The target is a cytochrome c domain-containing protein from a Chitinophagales bacterium; the sequence shown may be one domain of it.

Target: MKYLFVVACACLFFIGCSNDKTAMPAPKVLIEDTVISFSKDIVPILQVYCYGTGGQQCHVTNSNQGSNGDFTTCAGLIDKVNNGSLQSRVFSPSGGMPPSYSLGPTQIADTALQKLELWVNQGANCN

Starting binder, a minibinder of 88 residues: PSQAELVRIRDEFMRIMESIFENPTPEHFKEVARPANRLFMILMKEYDDPEFRRKLLRRVKEGLQNPKVPRDMADFLNHQKGFLEAKQ

Every structure here, and every effect on binding, comes out of a structure prediction model; none of it has been measured in a laboratory.

Problem (round 1). If we swap in A33D, R38I and F76T together, is the binder predicted to hold onto the target any differently?

Solution. Yes, it is predicted to lose hold, by a large margin, so all three mutations are dropped. In the starting design, A33 on helix 2 packs against S100 and Y101 of the target, R38 only grazes L103, and F76 on helix 4 packs against Y101. The model finds no trustworthy placement for the variant, so its new contacts can't be read. A charge at 33 and a lost aromatic ring at 76 may both hurt, but the round can't separate them.

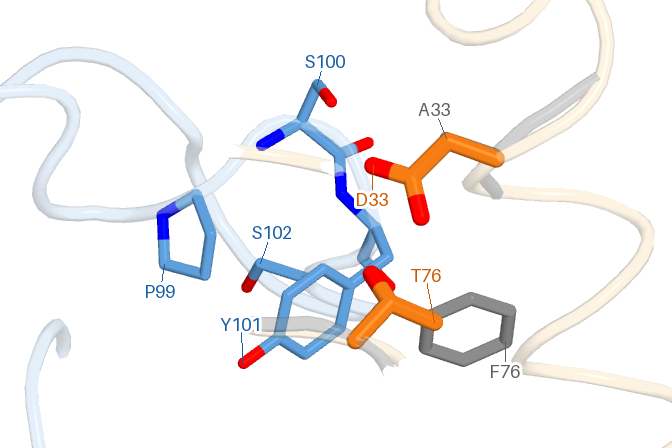
A33D and F76T beside target residues P99, S100, Y101 and S102, with the variant laid onto the earlier design's pose; old side chains are gray, new ones orange and the target's residues blue. Throughout, dashed lines are the polar contacts of just the one model drawn; some don't hold up in repeat predictions, and the text doesn't count them.

Problem (round 2). Do H79F and G82H, both on helix 4, impair the predicted binding of this binder to the target?

Solution. No; predicted binding is left about intact, and the best design so far stays as it was. H79 packs against the target's Y101, and F79 still does, adding C58. G82 has no steady contact, while H82 packs on Q65 and hydrogen-bonds to its backbone. Swapping one aromatic ring for another probably explains why 79 is so forgiving here. Why the extra contacts at Q65 bring no predicted gain, the model doesn't show.

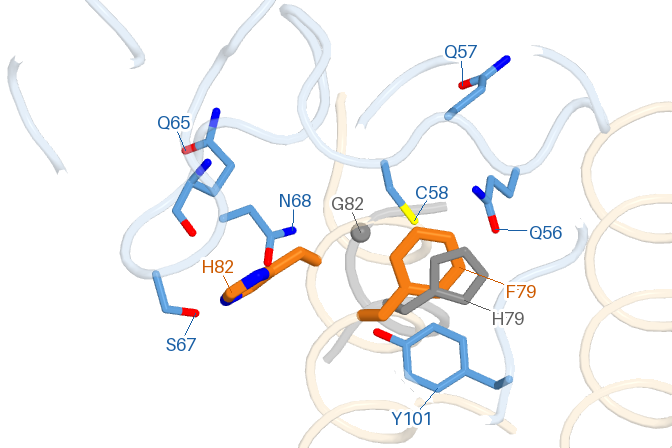
H79F and G82H beside target residues Q56, Q57, C58, Q65, S67, N68 and Y101.

Problem (round 3). Is the interaction with the target likely to be reinforced by K30Q, A33M and H79R?

Solution. No, it is predicted to be badly undermined, and the mutations are discarded. Before the change, K30 lightly touches S100, A33 sits against S100 and Y101, and H79 packs on Y101. Afterwards there is no reliable pose to inspect. Methionine is much bulkier than alanine, so crowding at 33 is one possible cause, but the three mutations came together and none can be singled out.

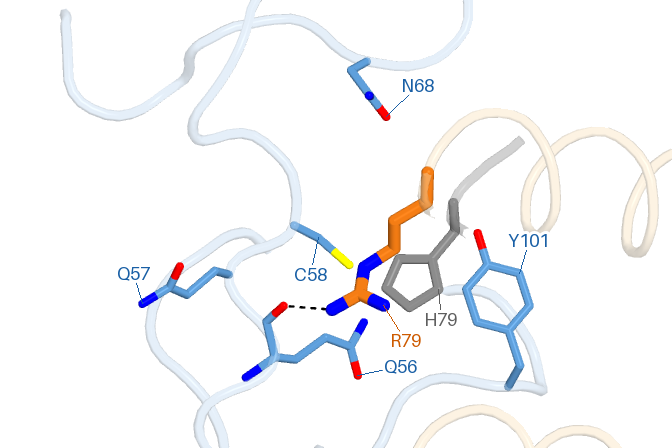
H79R beside target residues Q56, Q57, C58, N68 and Y101.

Problem (round 4). If we swap in F29Y and K30R, neighbors on helix 2, does the binder hold onto the target any differently in the model?

Solution. Not really; the prediction is about the same as before, and neither mutation is kept. Position 29 brushes S100 and Y101 with either side chain, and position 30 brushes S100 with either. Both swaps are conservative: the ring stays at 29 and the positive charge at 30, which likely accounts for the small effect. Elsewhere, F83 stops packing on the target's Q57, at no visible cost.

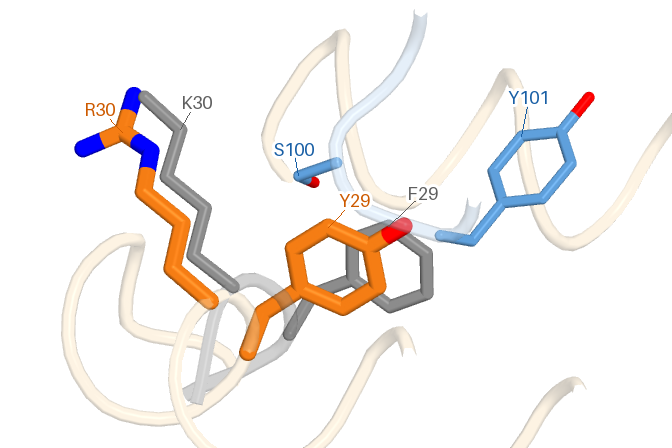
F29Y and K30R beside target residues S100 and Y101.

Problem (round 5). Does the pair F29Y and R34M impair the predicted binding of this binder to the target?

Solution. No; predicted binding is left about intact, and the best design so far doesn't change. Y29 again makes the same light contacts as F29. At 34 the chemistry does shift: R34 hydrogen-bonds to the backbone of the target's S102 and G104, whereas M34 packs on L103. Nonpolar contact with a leucine may make up for the lost hydrogen bonds. F83 also lets go of Q57 again.

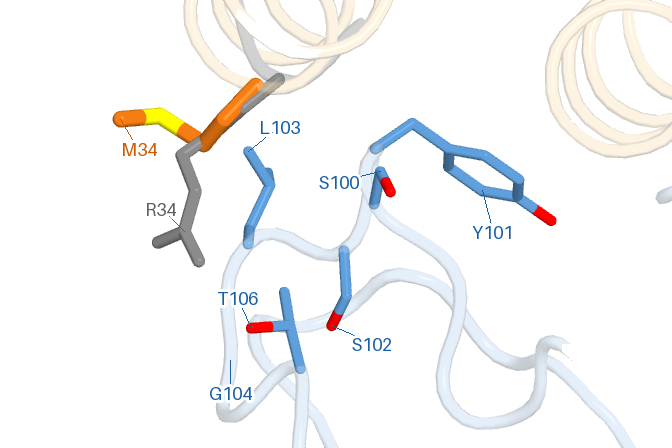
R34M beside target residues S100, Y101, S102, L103, G104 and T106.

Problem (round 6). Is the interaction with the target likely to be reinforced by A33G, N37M and M41I, all on helix 2?

Solution. Yes, it is predicted to be reinforced, and clearly so. This becomes the best design so far, so G33, M37 and I41 carry forward. G33 now only skims Y101. M37 gives up N37's hydrogen bond to the backbone of Y101 but packs on Q56, Y101 and L103. I41 trades M41's contact with L103 for one with G55, and keeps Q56. Nearby, H79 leaves Y101 and hydrogen-bonds to the backbone of Q56, while R34 loses its bond to G104. The smaller residue at 33 may ease crowding, though no single mutation earns the credit.

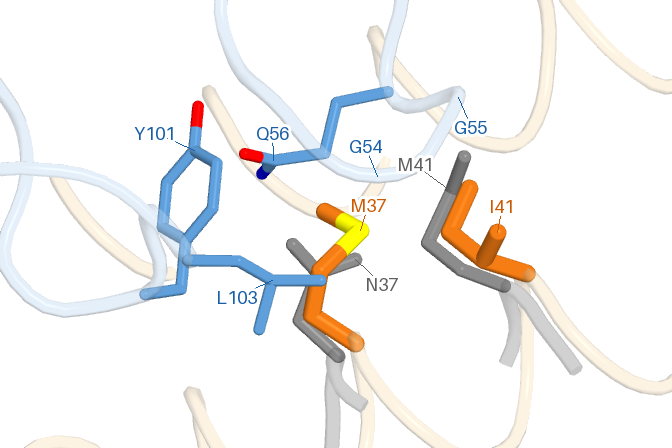
N37M and M41I beside target residues G54, G55, Q56, Y101 and L103.

Problem (round 7). If we swap in R38M and F76H, is the binder predicted to hold onto the target any differently?

Solution. Not really; about the same as before, so R38 and F76 stay. R38 barely reaches L103, and M38 packs on it properly, as a nonpolar side chain can. H76 keeps F76's place against Y101, probably because histidine is also aromatic.

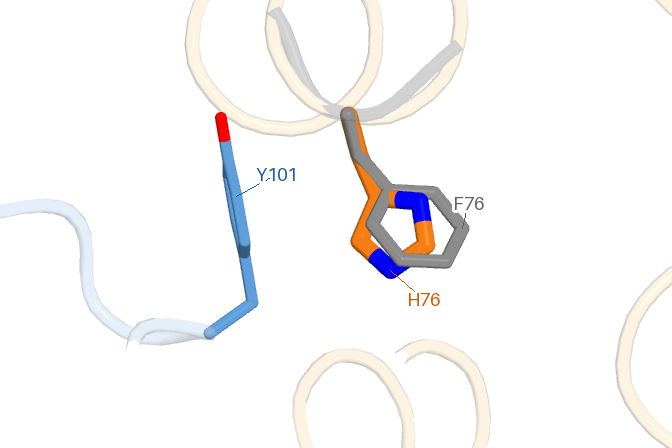
F76H beside target residue Y101.

Problem (round 8). Do M37V, D75N and F76W impair the predicted binding of this binder to the target?

Solution. Yes, predicted binding is severely impaired, and the set is rejected. V37 still packs on Q56, Y101 and L103, and W76 still packs on Y101. D72 even gains contacts with P99 and S100. The clear loss is at 75, where D75 forms a salt bridge with the target's R89 and the uncharged N75 cannot. That is the likeliest reason, though the other two mutations aren't cleared.

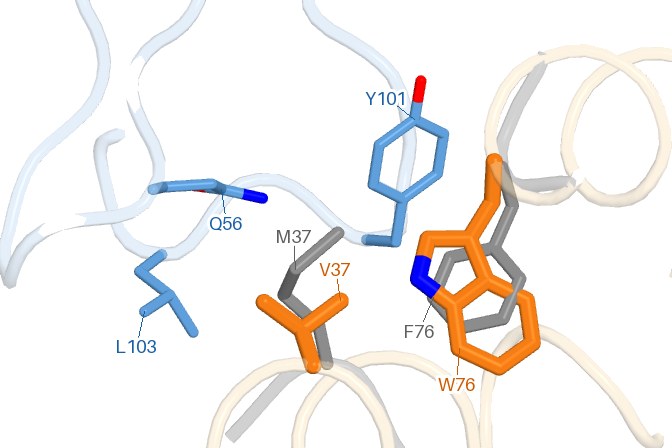
M37V and F76W beside target residues Q56, Y101 and L103.

Problem (round 9). Is the interaction with the target likely to be reinforced by G33V, R34Y and R71W?

Solution. No, it is predicted to be heavily undermined, and the best design so far stands. In that design G33 just meets Y101, while R34 packs on Y101 and L103 and hydrogen-bonds to the backbone of S102. R71, on helix 4, hydrogen-bonds to the backbone of S94 and G95 despite lying near the like-charged R89. The variant has no dependable pose. Tryptophan lacks arginine's charge and most of its hydrogen-bonding capacity, which may matter at 71, but the round changes too much to be sure.

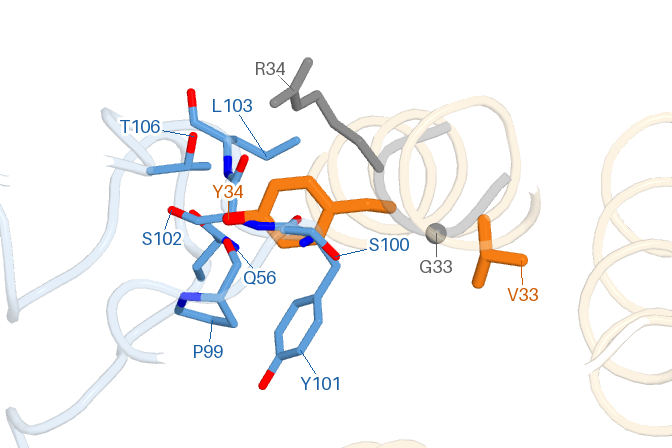
R34Y and G33V beside target residues Q56, P99, S100, Y101, S102, L103 and T106, with the variant laid onto the earlier design's pose.

Problem (round 10). If we swap in F29Y, R34P and D72E, does the binder hold onto the target any differently in the prediction?

Solution. Yes, it is predicted to lose hold by a wide margin, and none of the three is kept. F29 now packs on Y101, R34 holds Y101, L103 and the backbone of S102, and D72 grazes S100 and Y101. No contact in the variant can be trusted. Proline tends to disrupt a helix, and 34 lies within helix 2, so R34P is a plausible culprit, not a proven one.

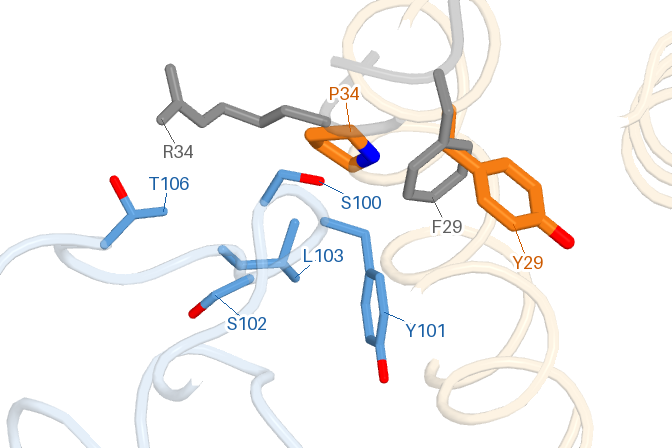
R34P and F29Y beside target residues S100, Y101, S102, L103 and T106.

Problem (round 11). Do R34Y, F83K and E85K impair the predicted binding of this binder to the target?

Solution. Yes, predicted binding is strongly impaired, and the mutations go no further. R34's contacts are those just described. F83, near the end of helix 4, packs on Q57, and E85 lightly touches Q65. The model offers no firm pose for the variant. K83 puts a charge where a nonpolar ring had been, and K85 reverses a charge; either might contribute, as might Y34.

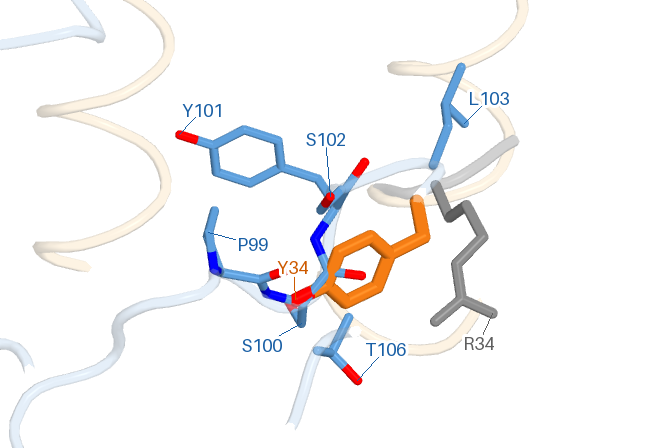
R34Y beside target residues P99, S100, Y101, S102, L103 and T106, with the variant laid onto the earlier design's pose.

Problem (round 12). Is the interaction with the target likely to be reinforced by F29Y, F76R and E85Y?

Solution. No, it is predicted to be greatly undermined, so F29, F76 and E85 remain. F29 and F76 both pack on the target's Y101, and E85 has only a faint contact with Q65. The new interface can't be read with any confidence. F76R removes an aromatic ring and brings in a charge, a likely handicap beside Y101, but it wasn't tried alone.

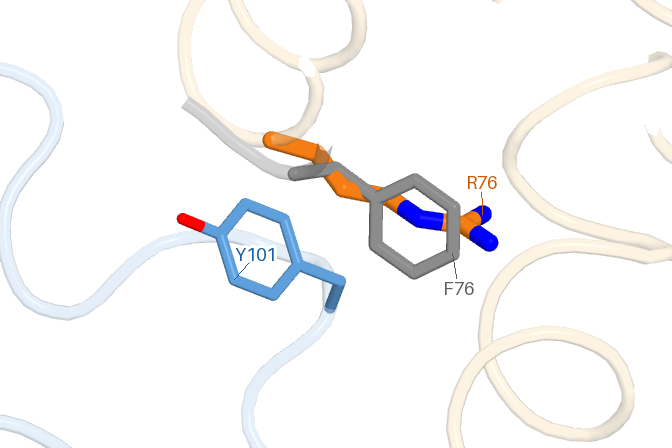
F76R beside target residue Y101.

Problem (round 13). If we swap in D72E and F83M on helix 4, is the binder predicted to hold onto the target any differently?

Solution. Not really; about the same as before, and the best design so far is unchanged. E72 reaches further than D72: it packs on P99, S100 and Y101 and hydrogen-bonds to S100, including its backbone. M83 does less than F83, merely touching Q56 and Q57. The longer acidic side chain may offset the weaker contact at 83.

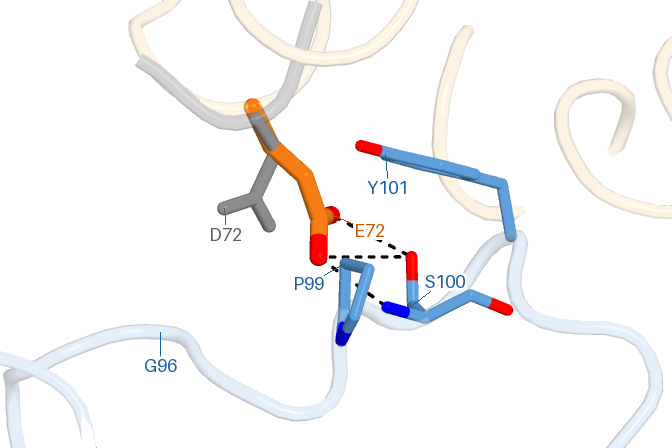
D72E beside target residues G96, P99, S100 and Y101.

Problem (round 14). Do N78E and H79L impair the predicted binding of this binder to the target?

Solution. Yes, predicted binding is impaired, plainly though not drastically, and both are dropped. N78 shares a backbone-to-backbone hydrogen bond with G66, and E78 only touches Q65. H79 hydrogen-bonds to the backbone of Q56 and packs on C58; L79 does neither. Leucine's side chain cannot hydrogen-bond, which probably costs something here. R71 also loses its bond to the backbone of G95, so the damage isn't confined to one spot.

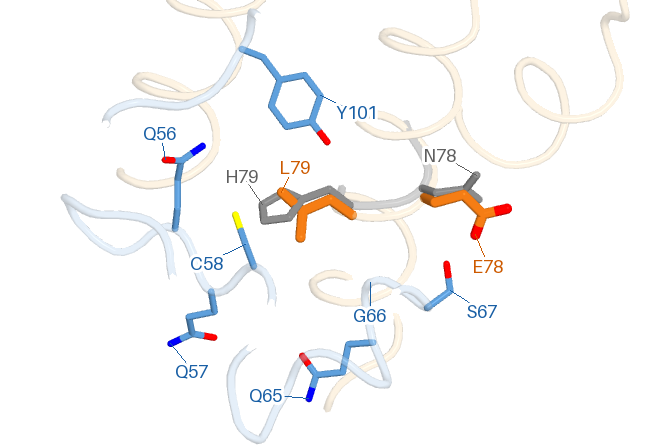
H79L and N78E beside target residues Q56, Q57, C58, Q65, G66, S67 and Y101.

Problem (round 15). Is the interaction with the target likely to be reinforced by F76Y and K81R?

Solution. No, it is predicted to be left much as it is, and neither mutation is carried forward. Y76 packs on Y101 just as F76 does, presumably because the aromatic ring is kept. K81 packs on Q65, while R81 only brushes G66, a change that makes little predicted difference.

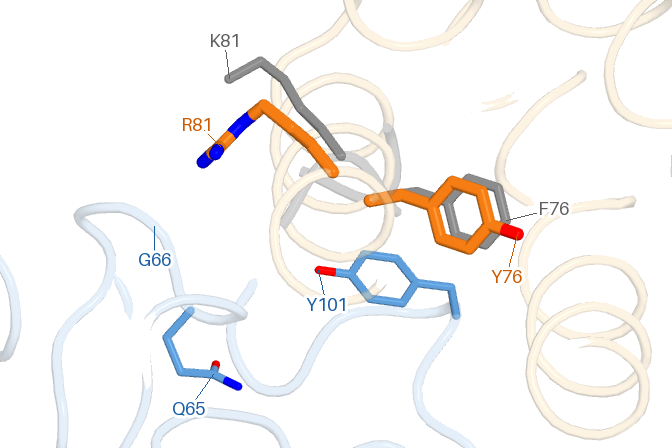
F76Y and K81R beside target residues Q65, G66 and Y101.

Problem (round 16). If we swap in G33L, R34I and R71T, does the binder hold onto the target any differently in the model?

Solution. Yes, it is predicted to lose hold badly, and the three are discarded. They replace the slim G33 beside Y101, and two arginines that hydrogen-bond to the target's backbone, R34 at S102 and R71 at S94 and G95. No credible pose shows what follows. Isoleucine can't make such side-chain bonds and threonine is far shorter than arginine, so lost hydrogen bonding is a reasonable suspicion.

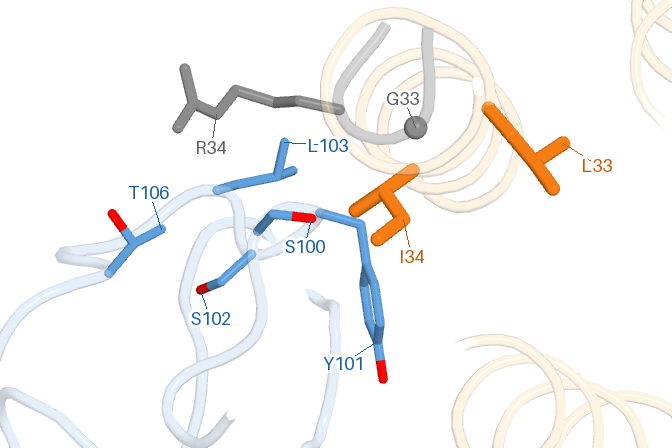
R34I and G33L beside target residues S100, Y101, S102, L103 and T106, with the variant laid onto the earlier design's pose.

Problem (round 17). Do F29L and M37S, both on helix 2, impair the predicted binding of this binder to the target?

Solution. No, they are predicted to improve it, and clearly. This is the new best design so far, with L29 and S37 joining G33 and I41. L29 touches S100 and Y101 more lightly than F29 did. S37 gives up M37's packing on Q56 and Y101, keeps L103, and hydrogen-bonds to the backbone of Y101. Around them, K30 packs on S100, R34 regains its bond to the backbone of G104, and H79 packs on Q56. Serine is small and polar, which may suit 37, but F29L shares the credit.

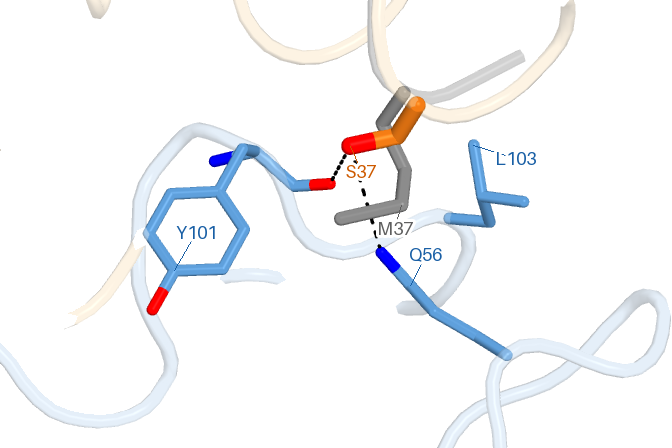
M37S beside target residues Q56, Y101 and L103.

Problem (round 18). Is the interaction with the target likely to be reinforced by L29K, K81D and F83L?

Solution. No, it is predicted to be severely undermined, and L29, K81 and F83 stay. Locally little looks wrong: K29 gains a hydrogen bond to S100, position 81 has no steady contact before or after, and L83 packs on Q65 where F83 only skimmed the loop from G55 to Q57 and N64. But R71 loses its hydrogen bonds to the backbone of S94 and G95. That may be part of the cost; the contacts don't explain why it happens.

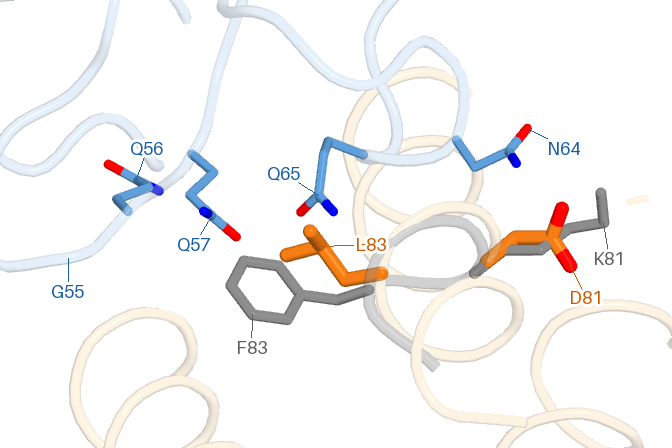
F83L and K81D beside target residues G55, Q56, Q57, N64 and Q65.

Problem (round 19). If we swap in S37N, I41M and G82N, is the binder predicted to hold onto the target any differently?

Solution. Yes, it is predicted to lose hold, to a plain degree, and the mutations are dropped. N37 keeps the hydrogen bond to the backbone of Y101 and packs on Y101 as well as L103, so the loss isn't obvious there. M41 packs on L103 instead of G55 and Q56, and H79 loses its bond to the backbone of Q56. The weaker hold on the Q56 loop may be the reason. N82 adds only faint contacts.

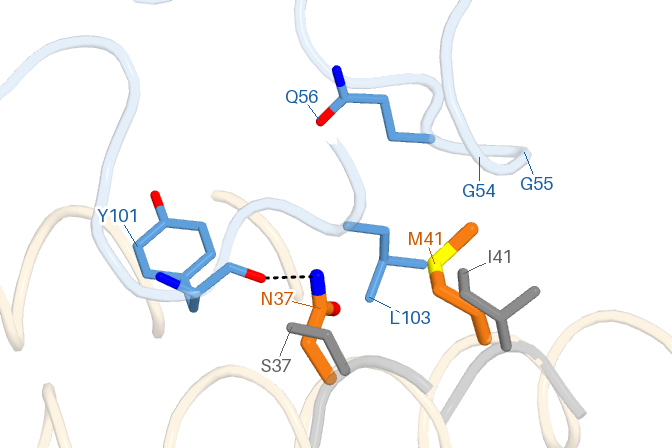
S37N and I41M beside target residues G54, G55, Q56, Y101 and L103.

The overall best is the design from round 17. It differs from the start by F29L, A33G, N37S and M41I, and is predicted to bind far better.

Final binder: PSQAELVRIRDEFMRIMESIFENPTPEHLKEVGRPASRLFIILMKEYDDPEFRRKLLRRVKEGLQNPKVPRDMADFLNHQKGFLEAKQ

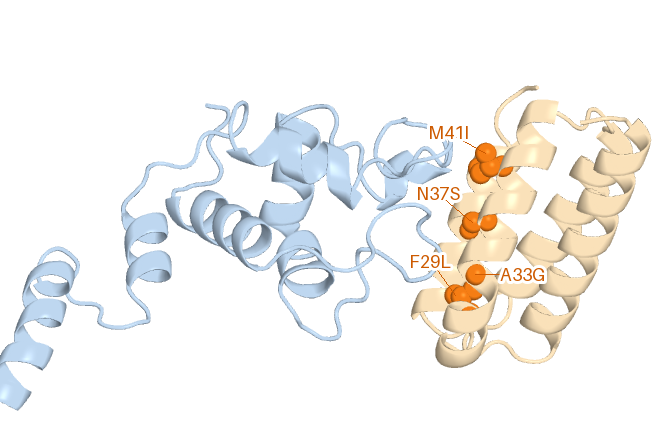
The whole final complex, with the target in pale blue, the binder in pale orange, and the side chains that differ from the start as orange spheres.

What does this target want from a binder? The predictions favor two helices working on the loops around Q56 and from S94 to G104, plus R89. On helix 2, position 33 should be very small: glycine is in the best design, and every larger replacement for alanine or glycine falls in a round that fails badly, though never alone. Position 37 favors a small polar side chain that hydrogen-bonds to the backbone of Y101, and 41 favors isoleucine against G55 and Q56. Arginine at 34 is the safe choice; methionine is tolerated once, while tyrosine, proline and isoleucine appear only in heavy losses.

On helix 4, keep R71 for the backbone of S94 and G95, and keep an acid at 75 to pair with R89. Position 76 wants an aromatic ring against Y101: phenylalanine, histidine and tyrosine all serve, while tryptophan is unresolved. Histidine at 79 is worth keeping for Q56, although phenylalanine does as well in the starting design.

What to avoid, on these predictions, is bulk at 33, proline at 34, a neutral residue at 75, and a charge or a small nonaromatic side chain at 76. Since the mutations were always made in groups, each of these is a well-supported suspicion, not a settled rule.